# Changes to a nanobody against a HicA family toxin

The starting design is a nanobody (VHH) that lays all three CDR loops against a type II toxin-antitoxin HicA family toxin from Lactobacillaceae. All structures and outcomes here are unverified predictions from a structural model.

Target sequence: MIIVEVKAKKVIKLLRDNGFKEVSVNGDHHKFANAEGIVTVVPYSQKGDTIYPGTLNAILKQTGLKNK

Starting design: EVQLVESGGGLVQAGDSLRLSCTASGRTSDILYMAWFRQAPGKEREFVSVINWIFGNTDYADSVRGRFSISADSAKNTVYLQMNSLKPEDTAVYYCAVQLIGDSDSDNVLKGPFHWGQGTQVTVSS

Modelled complex:
Amino acid sequence: MIIVEVKAKKVIKLLRDNGFKEVSVNGDHHKFANAEGIVTVVPYSQKGDTIYPGTLNAILKQTGLKNK
Amino acid sequence: EVQLVESGGGLVQAGDSLRLSCTASGRTSDILYMAWFRQAPGKEREFVSVINWIFGNTDYADSVRGRFSISADSAKNTVYLQMNSLKPEDTAVYYCAVQLIGDSDSDNVLKGPFHWGQGTQVTVSS
């Protein structure tokens, strides 16, 4: 079913390493933005929560983060 | 578009090891997952292993867990499948596959879609 899951803390680190900062929180929706105004939402209650493949794909698409 | 070239297949004896390689070209900056599938004669293509290209997390089909290992060299845009303790049942055409960022919104990576290589034959004799 679910293959290759990642924890929210790893996604948060990826965002921060690429210039994104948390700008607001609404429930479990943590909004991140960079200096260019690009935004994404990371859904978690705890940093150990799983970010599922569909959500990860959406975050990467929204942020334009790619392989080096 | 992305292109995949597999190599490293061959004829080996049961108990031997073999390492497959797959090199990606084209839209390599968009790679999210790379995977290995295999298809034995008269059977459907089946999942073998997958790696998240960004975070390095891996998974395996139960039939190969503990014997096969997937790894990546992102500088070379290359994924490897190290196959140890090979059995005649591992005989198949092995396909490299890639899923790009934006290709799917599913939580099930295996549903694809995937871009496919041409395959490399692995034959394990008893």

Numbering is sequential along each chain, not an antibody scheme. Residues are the binder's unless marked as the target's; both chains have an N57.

CDR1 holds target K66 and N67 through backbone hydrogen bonds and a D30 salt bridge, while its Y33 meets target V4. CDR2 covers the target's N-terminal stretch and sets F55 among target V6, K10, V11, L14 and L56. CDR3 follows the target helix from P53 to K61. Each variant is built on the incumbent, the best design so far.

## N57Y and S104T

In simulations, the N57Y/S104T variant is predicted to bind less favorably than the incumbent. In CDR2, Y57 reaches target V6 but gives up asparagine's contact with target V4 and its hydrogen bond to the target E5 backbone. In CDR3, T104 keeps its backbone bond to target N57.

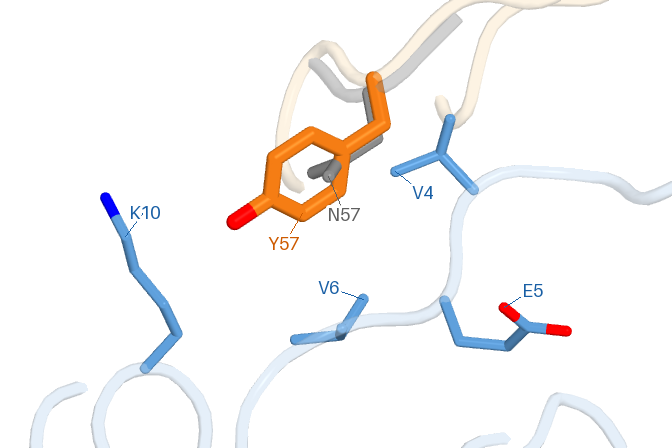
N57Y beside target V4, E5, V6 and K10, with the old side chain gray, the new one orange and the target blue. Dashes in these pictures mark polar contacts in a single prediction; the description keeps to bonds found in a majority of the models.

## Y33D and N57D

From what the model says, Y33D with N57D likely diminishes binding greatly, leaving no reliable placement. Both original residues lie against target V4. Carboxylates are costly to bury beside a valine, and target E5 may repel D57.

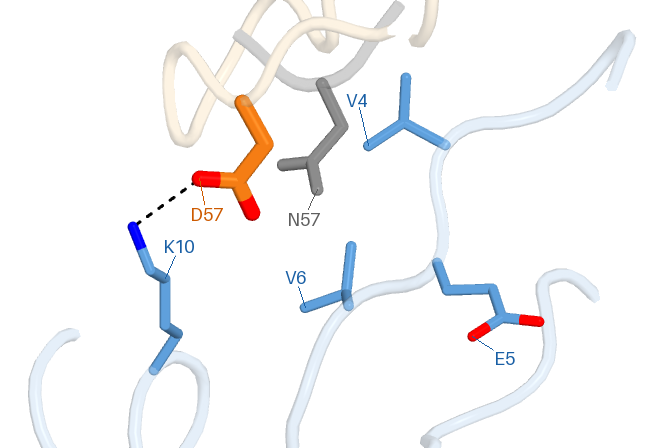
N57D with target V4, E5, V6 and K10.

## N57Y, S104T and D107N

The sequence containing N57Y, S104T and D107N is predicted to bind more loosely. Y57 spreads over target V4, E5, V6 and K10 without the E5 hydrogen bond. T104 and N107 keep their bonds, and N107 adds target P53, but S106 loses its backbone bond to target G54.

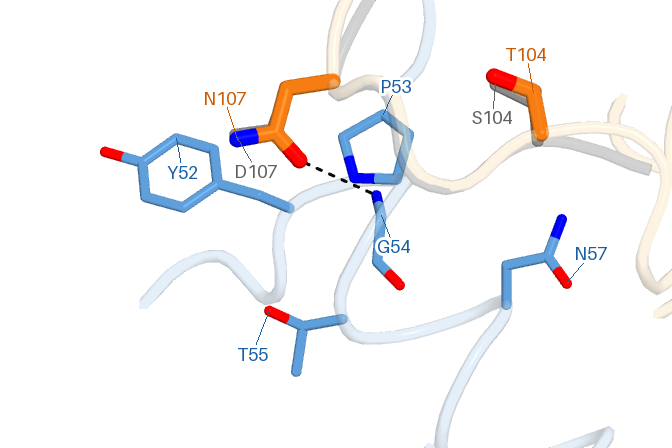
D107N and S104T with target Y52, P53, G54, T55 and N57.

## N52G and D59G

The modeled complex suggests that N52G with D59G leaves binding about the same. G52 only grazes target V4, and position 59 is marginal before and after. L32 slips off target L60 and S106 loses its bond. Neither removed CDR2 side chain seems essential here.

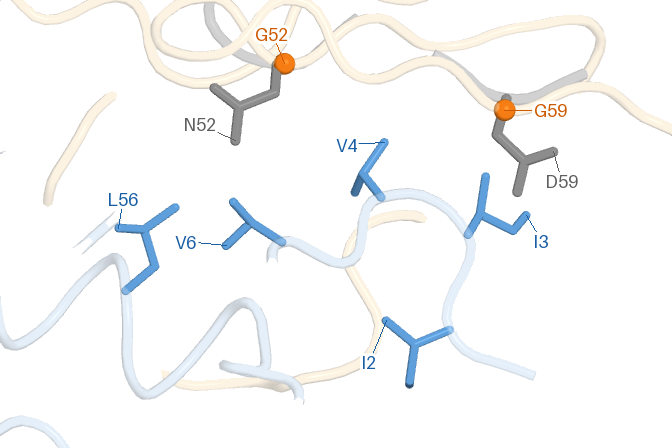
D59G and N52G with target I2, I3, V4, V6 and L56.

## N57Q, D59N and L110I

For predicted binding, N57Q, D59N and L110I together are roughly neutral. Q57 trades target V4 and the E5 bond for V6. N59 bonds to the target I3 backbone, and both it and I110 reach target I2, so gains and losses may cancel.

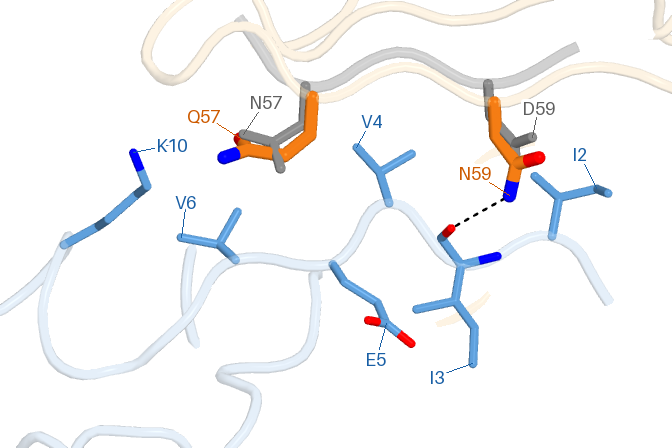
N57Q and D59N with target I2, I3, V4, E5, V6 and K10.

## I101L and S106N

In the simulated complex, the I101L/S106N variant is predicted to bind less favorably. L101 adds target N57 and K66 to isoleucine's L60 and K61, but N106 loses the backbone bond to target G54. CDR1 also sheds contacts, including I31's bond to target N67, perhaps outweighing the leucine's reach.

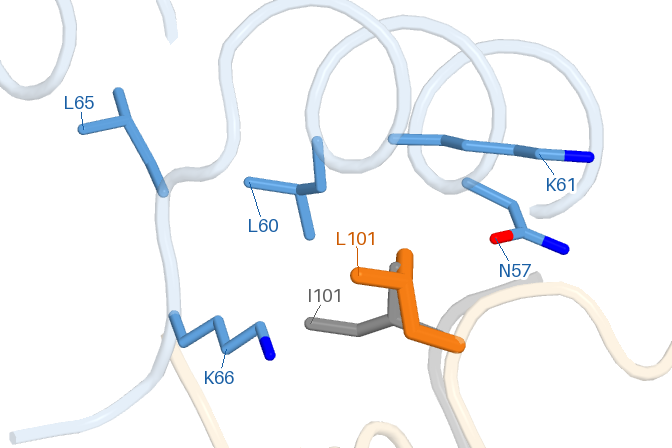
I101L with target N57, L60, K61, L65 and K66.

## L32H and F55Y

According to the model, L32H with F55Y likely weakens binding severely, and no dependable complex emerges. L32 lay against target N57 and L60, and F55 in the largely hydrophobic patch around target L14. Either an imidazole or a hydroxyl could be stranded there without a hydrogen-bond partner.

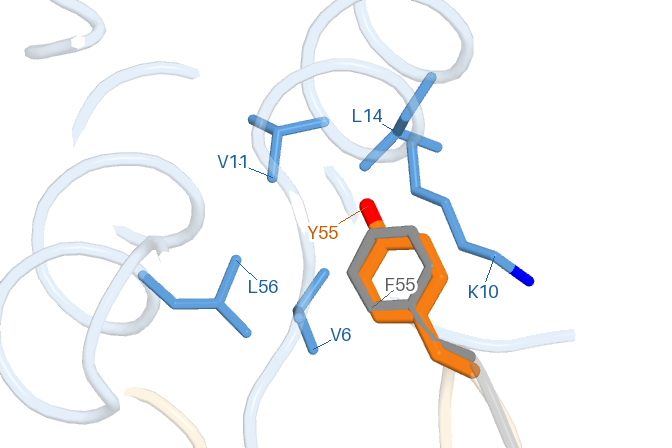
F55Y with target V6, K10, V11, L14 and L56.

## N57M and S106Y

The sequence containing N57M and S106Y is expected to bind about as tightly as the incumbent. M57 lies along target V4 and K10, while Y106 only brushes target P53 and G54. Both positions lose a hydrogen bond, which methionine's nonpolar contact may offset.

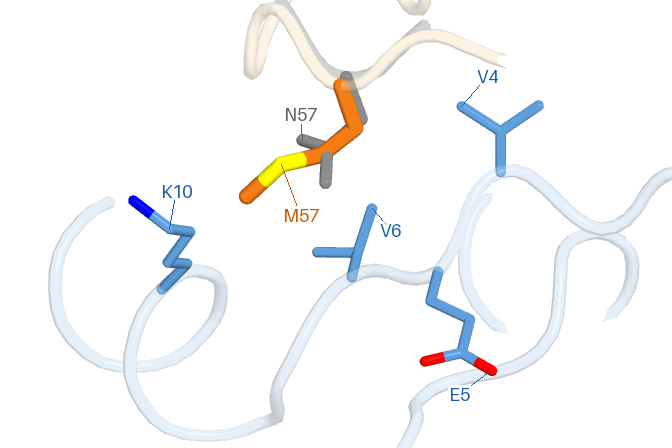
N57M with target V4, E5, V6 and K10.

## D107N and P113F

The modeled complex suggests that D107N with P113F tightens binding, and this variant becomes the incumbent. N107 keeps aspartate's contact with target Y52 and its bond to the target G54 backbone, without the charge. Position 113 has no stable target contact either way, so the contacts do not explain the gain.

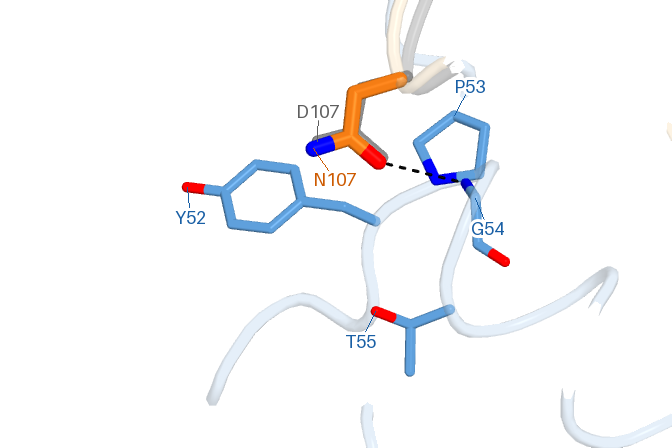
D107N with target Y52, P53, G54 and T55.

## N57A, G102R and D105T

As far as predicted binding goes, N57A, G102R and D105T are strongly detrimental. A57 cannot bond to target E5, R102 loses glycine's backbone bond to target N57, and T105 loses a faint touch on target G54. CDR1's backbone bonds to target N67 also go. Position 102 may need glycine's flexibility or small size.

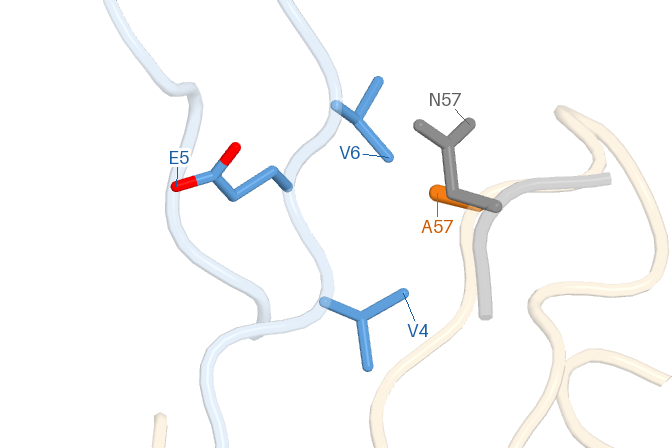
N57A with target V4, E5 and V6.

## Y33H and I101T

In simulations, the Y33H/I101T variant is predicted to bind far less favorably. H33 still meets target V4, but the smaller, polar T101 only skims target L60 and K61, plausibly leaving that nonpolar surface uncovered. I31 loses its bond to target N67, and L32 leaves target L60.

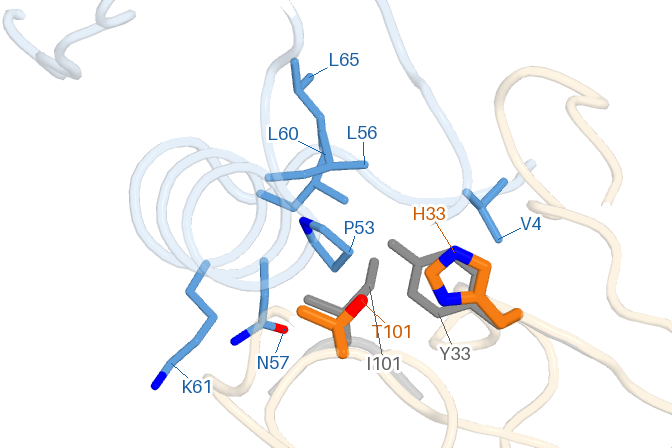
I101T and Y33H with target V4, P53, L56, N57, L60, K61 and L65.

## N52L, W53R and S104T

From what the model says, N52L, W53R and S104T together likely enhance binding, and all three are carried forward. L52 settles against target V4 and L56, which asparagine hardly reached in the incumbent, and I54 gains target L14, although V50 leaves target V4. R53 and T104 keep their predecessors' contacts. Better hydrophobic filling is a plausible cause, though no change is isolated.

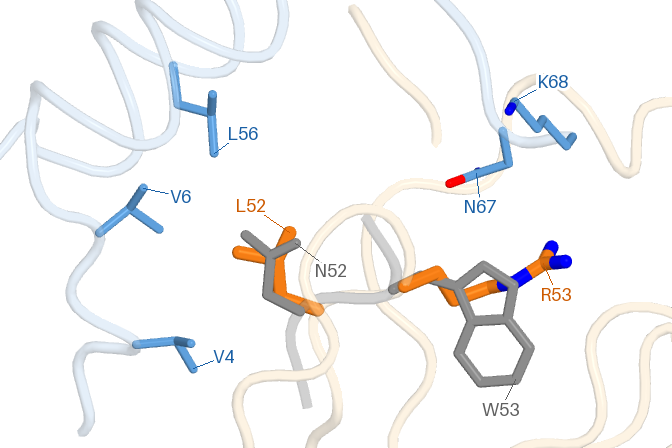
N52L and W53R with target V4, V6, L56, N67 and K68.

## I54N and L100S

The sequence containing I54N and L100S is predicted to bind much more loosely. N54 keeps the backbone bond to target N67 but abandons target L14, a poor partner for an amide. Position 100 remains marginal. In CDR1, S29 loses target K66 and N67, and L32 loses target N57.

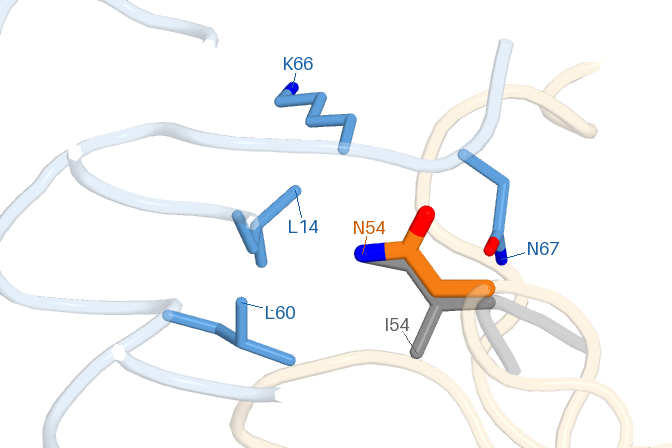
I54N with target L14, L60, K66 and N67.

## L52W, N57T and N107Y

The model suggests that L52W, N57T and N107Y loosen binding sharply, with no trustworthy pose. Tryptophan may overfill the space by target V4 and L56. Threonine may miss the bond to target E5, and tyrosine may disturb the one to target G54.

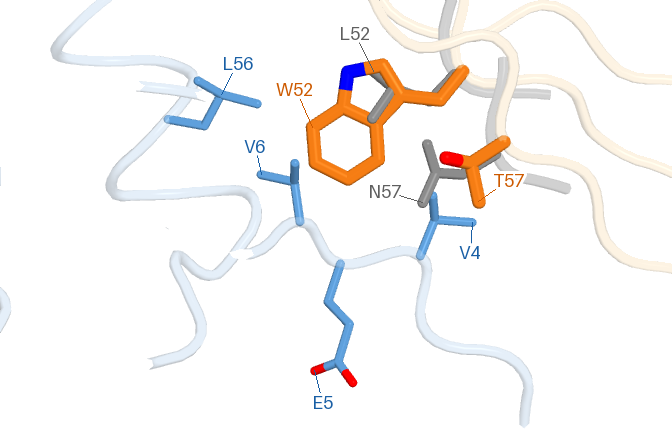
L52W and N57T with target V4, E5, V6 and L56.

## L52V and I54T

For predicted binding, L52V with I54T is strongly detrimental. The shorter V52 trades target L56 for V6, while T54 still meets target L14 and bonds to target N67. F55 and N57 gain bonds to target K10, but these apparently cannot repay the lost hydrophobic bulk.

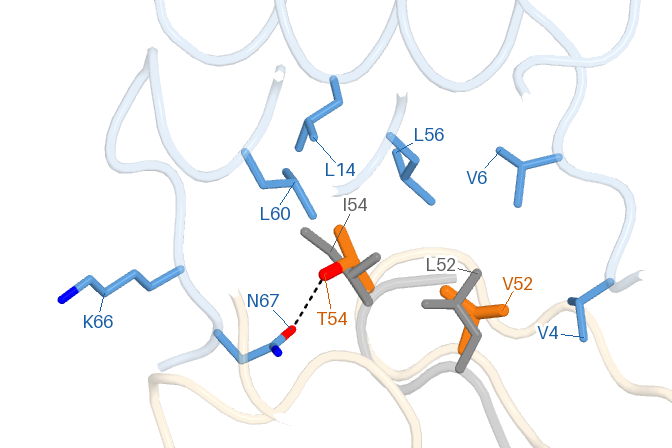
I54T and L52V with target V4, V6, L14, L56, L60, K66 and N67.

## L32Y and G102Q

From simulations, the L32Y/G102Q variant is expected to bind far less favorably. Y32 adds contacts along the target helix, including bonds to the P53 and N57 backbone, but Q102 loses the bond to target N57. S29 releases target K66 and N67, and L52 leaves target L56. The larger side chains may shift the whole binder.

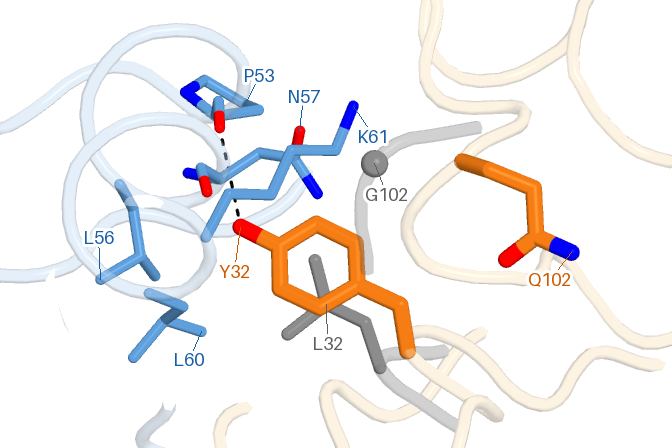
L32Y and G102Q with target P53, L56, N57, L60 and K61.

## L100N and I101T

According to the model, L100N with I101T likely diminishes binding greatly. N100 loses a faint contact with target N57, and T101 exchanges target L60 and K61 for a backbone bond to target N57. CDR1's backbone bonds to target N67 vanish. Both I101T variants fare badly, suggesting a need for nonpolar bulk here.

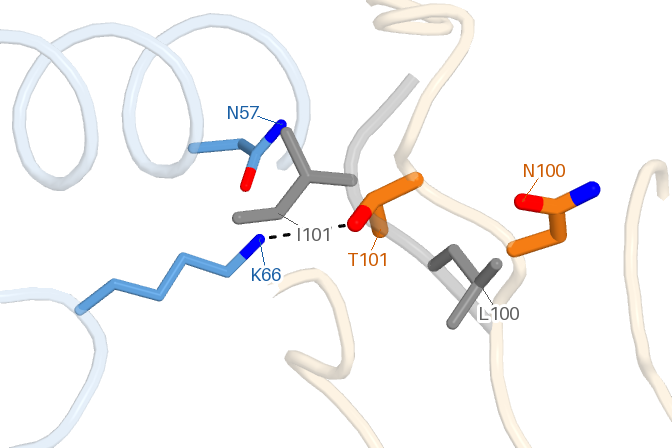
I101T and L100N with target N57 and K66, the old binder overlaid on the new pose.

## N57Y and K111A

The sequence containing N57Y and K111A is predicted to bind more tightly and becomes the incumbent. Y57 gives up the target E5 bond but covers target V4, V6 and K10. D59 gains a bond to the target V4 backbone, while F55 loses target V11. Position 111 has no lasting target contact. N57Y appeared in losing variants earlier, so the new background, including L52, or K111A may make the difference.

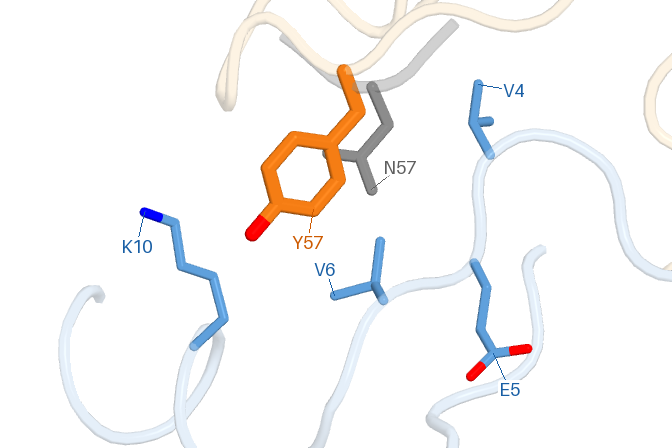
N57Y with target V4, E5, V6 and K10.

## R53T, D59W and N107H

The modeled complex suggests that R53T, D59W and N107H loosen binding. T53 bonds to target N67, and H107 keeps the bond to target G54. W59 covers target I2 and V4, moving its hydrogen bond from the V4 backbone to I3. L52 and Y57 both lose target V4, possibly displaced by the indole, and I54 loses target L60.

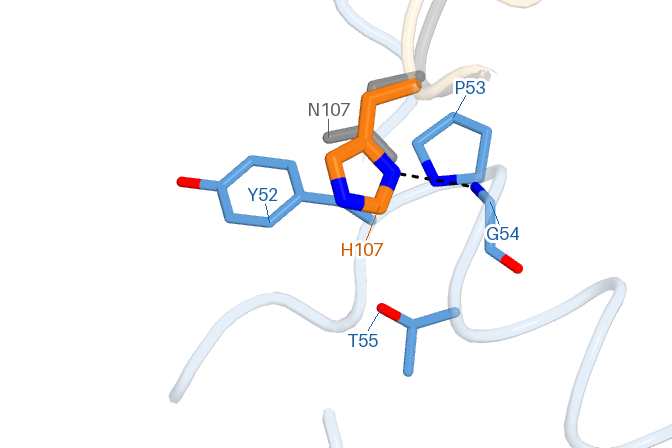
N107H with target Y52, P53, G54 and T55.

## The final design

The best design carries N52L, W53R, N57Y, S104T, D107N, K111A and P113F. It is predicted to bind far better than the start, with a confidently modeled interface.

Final sequence: EVQLVESGGGLVQAGDSLRLSCTASGRTSDILYMAWFRQAPGKEREFVSVILRIFGYTDYADSVRGRFSISADSAKNTVYLQMNSLKPEDTAVYYCAVQLIGDTDSNNVLAGFFHWGQGTQVTVSS

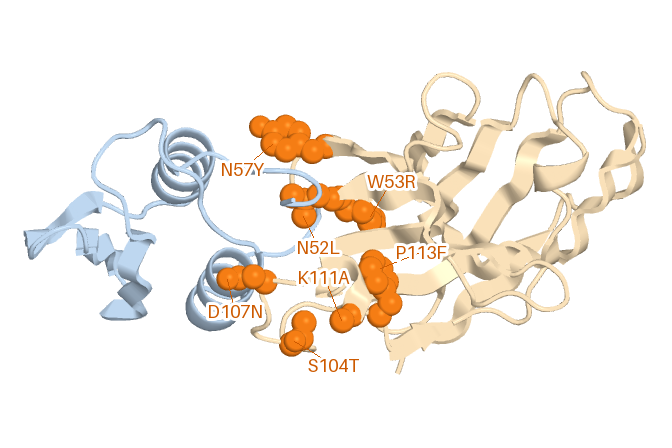
The whole final complex, target pale blue and binder pale orange, with side chains that differ from the start as orange spheres.

## What this target wants

The predictions favor a hydrophobic CDR2 over target V4, V6, L14, L56 and L60: leucine at 52, isoleucine at 54 and phenylalanine at 55. Tyrosine at 57 extends this cover in the final background, and Y33 also rests on target V4.

Along the target helix, they favor L32, isoleucine at 101 and glycine at 102. Backbone bonds from 102 and 104 hold target N57, and asparagine at 107 bonds to target G54. CDR1 holds target K66 and N67 through S29, D30 and I31, a grip that loosens in many poor variants.

The predictions disfavor acids at 33 and 57, polar replacements at 32, 54, 55 and 101, large side chains at 102, and tryptophan at 52 or 59. Extra contacts tend not to pay when existing ones are displaced. Because every variant combines changes, each single-position preference remains an inference.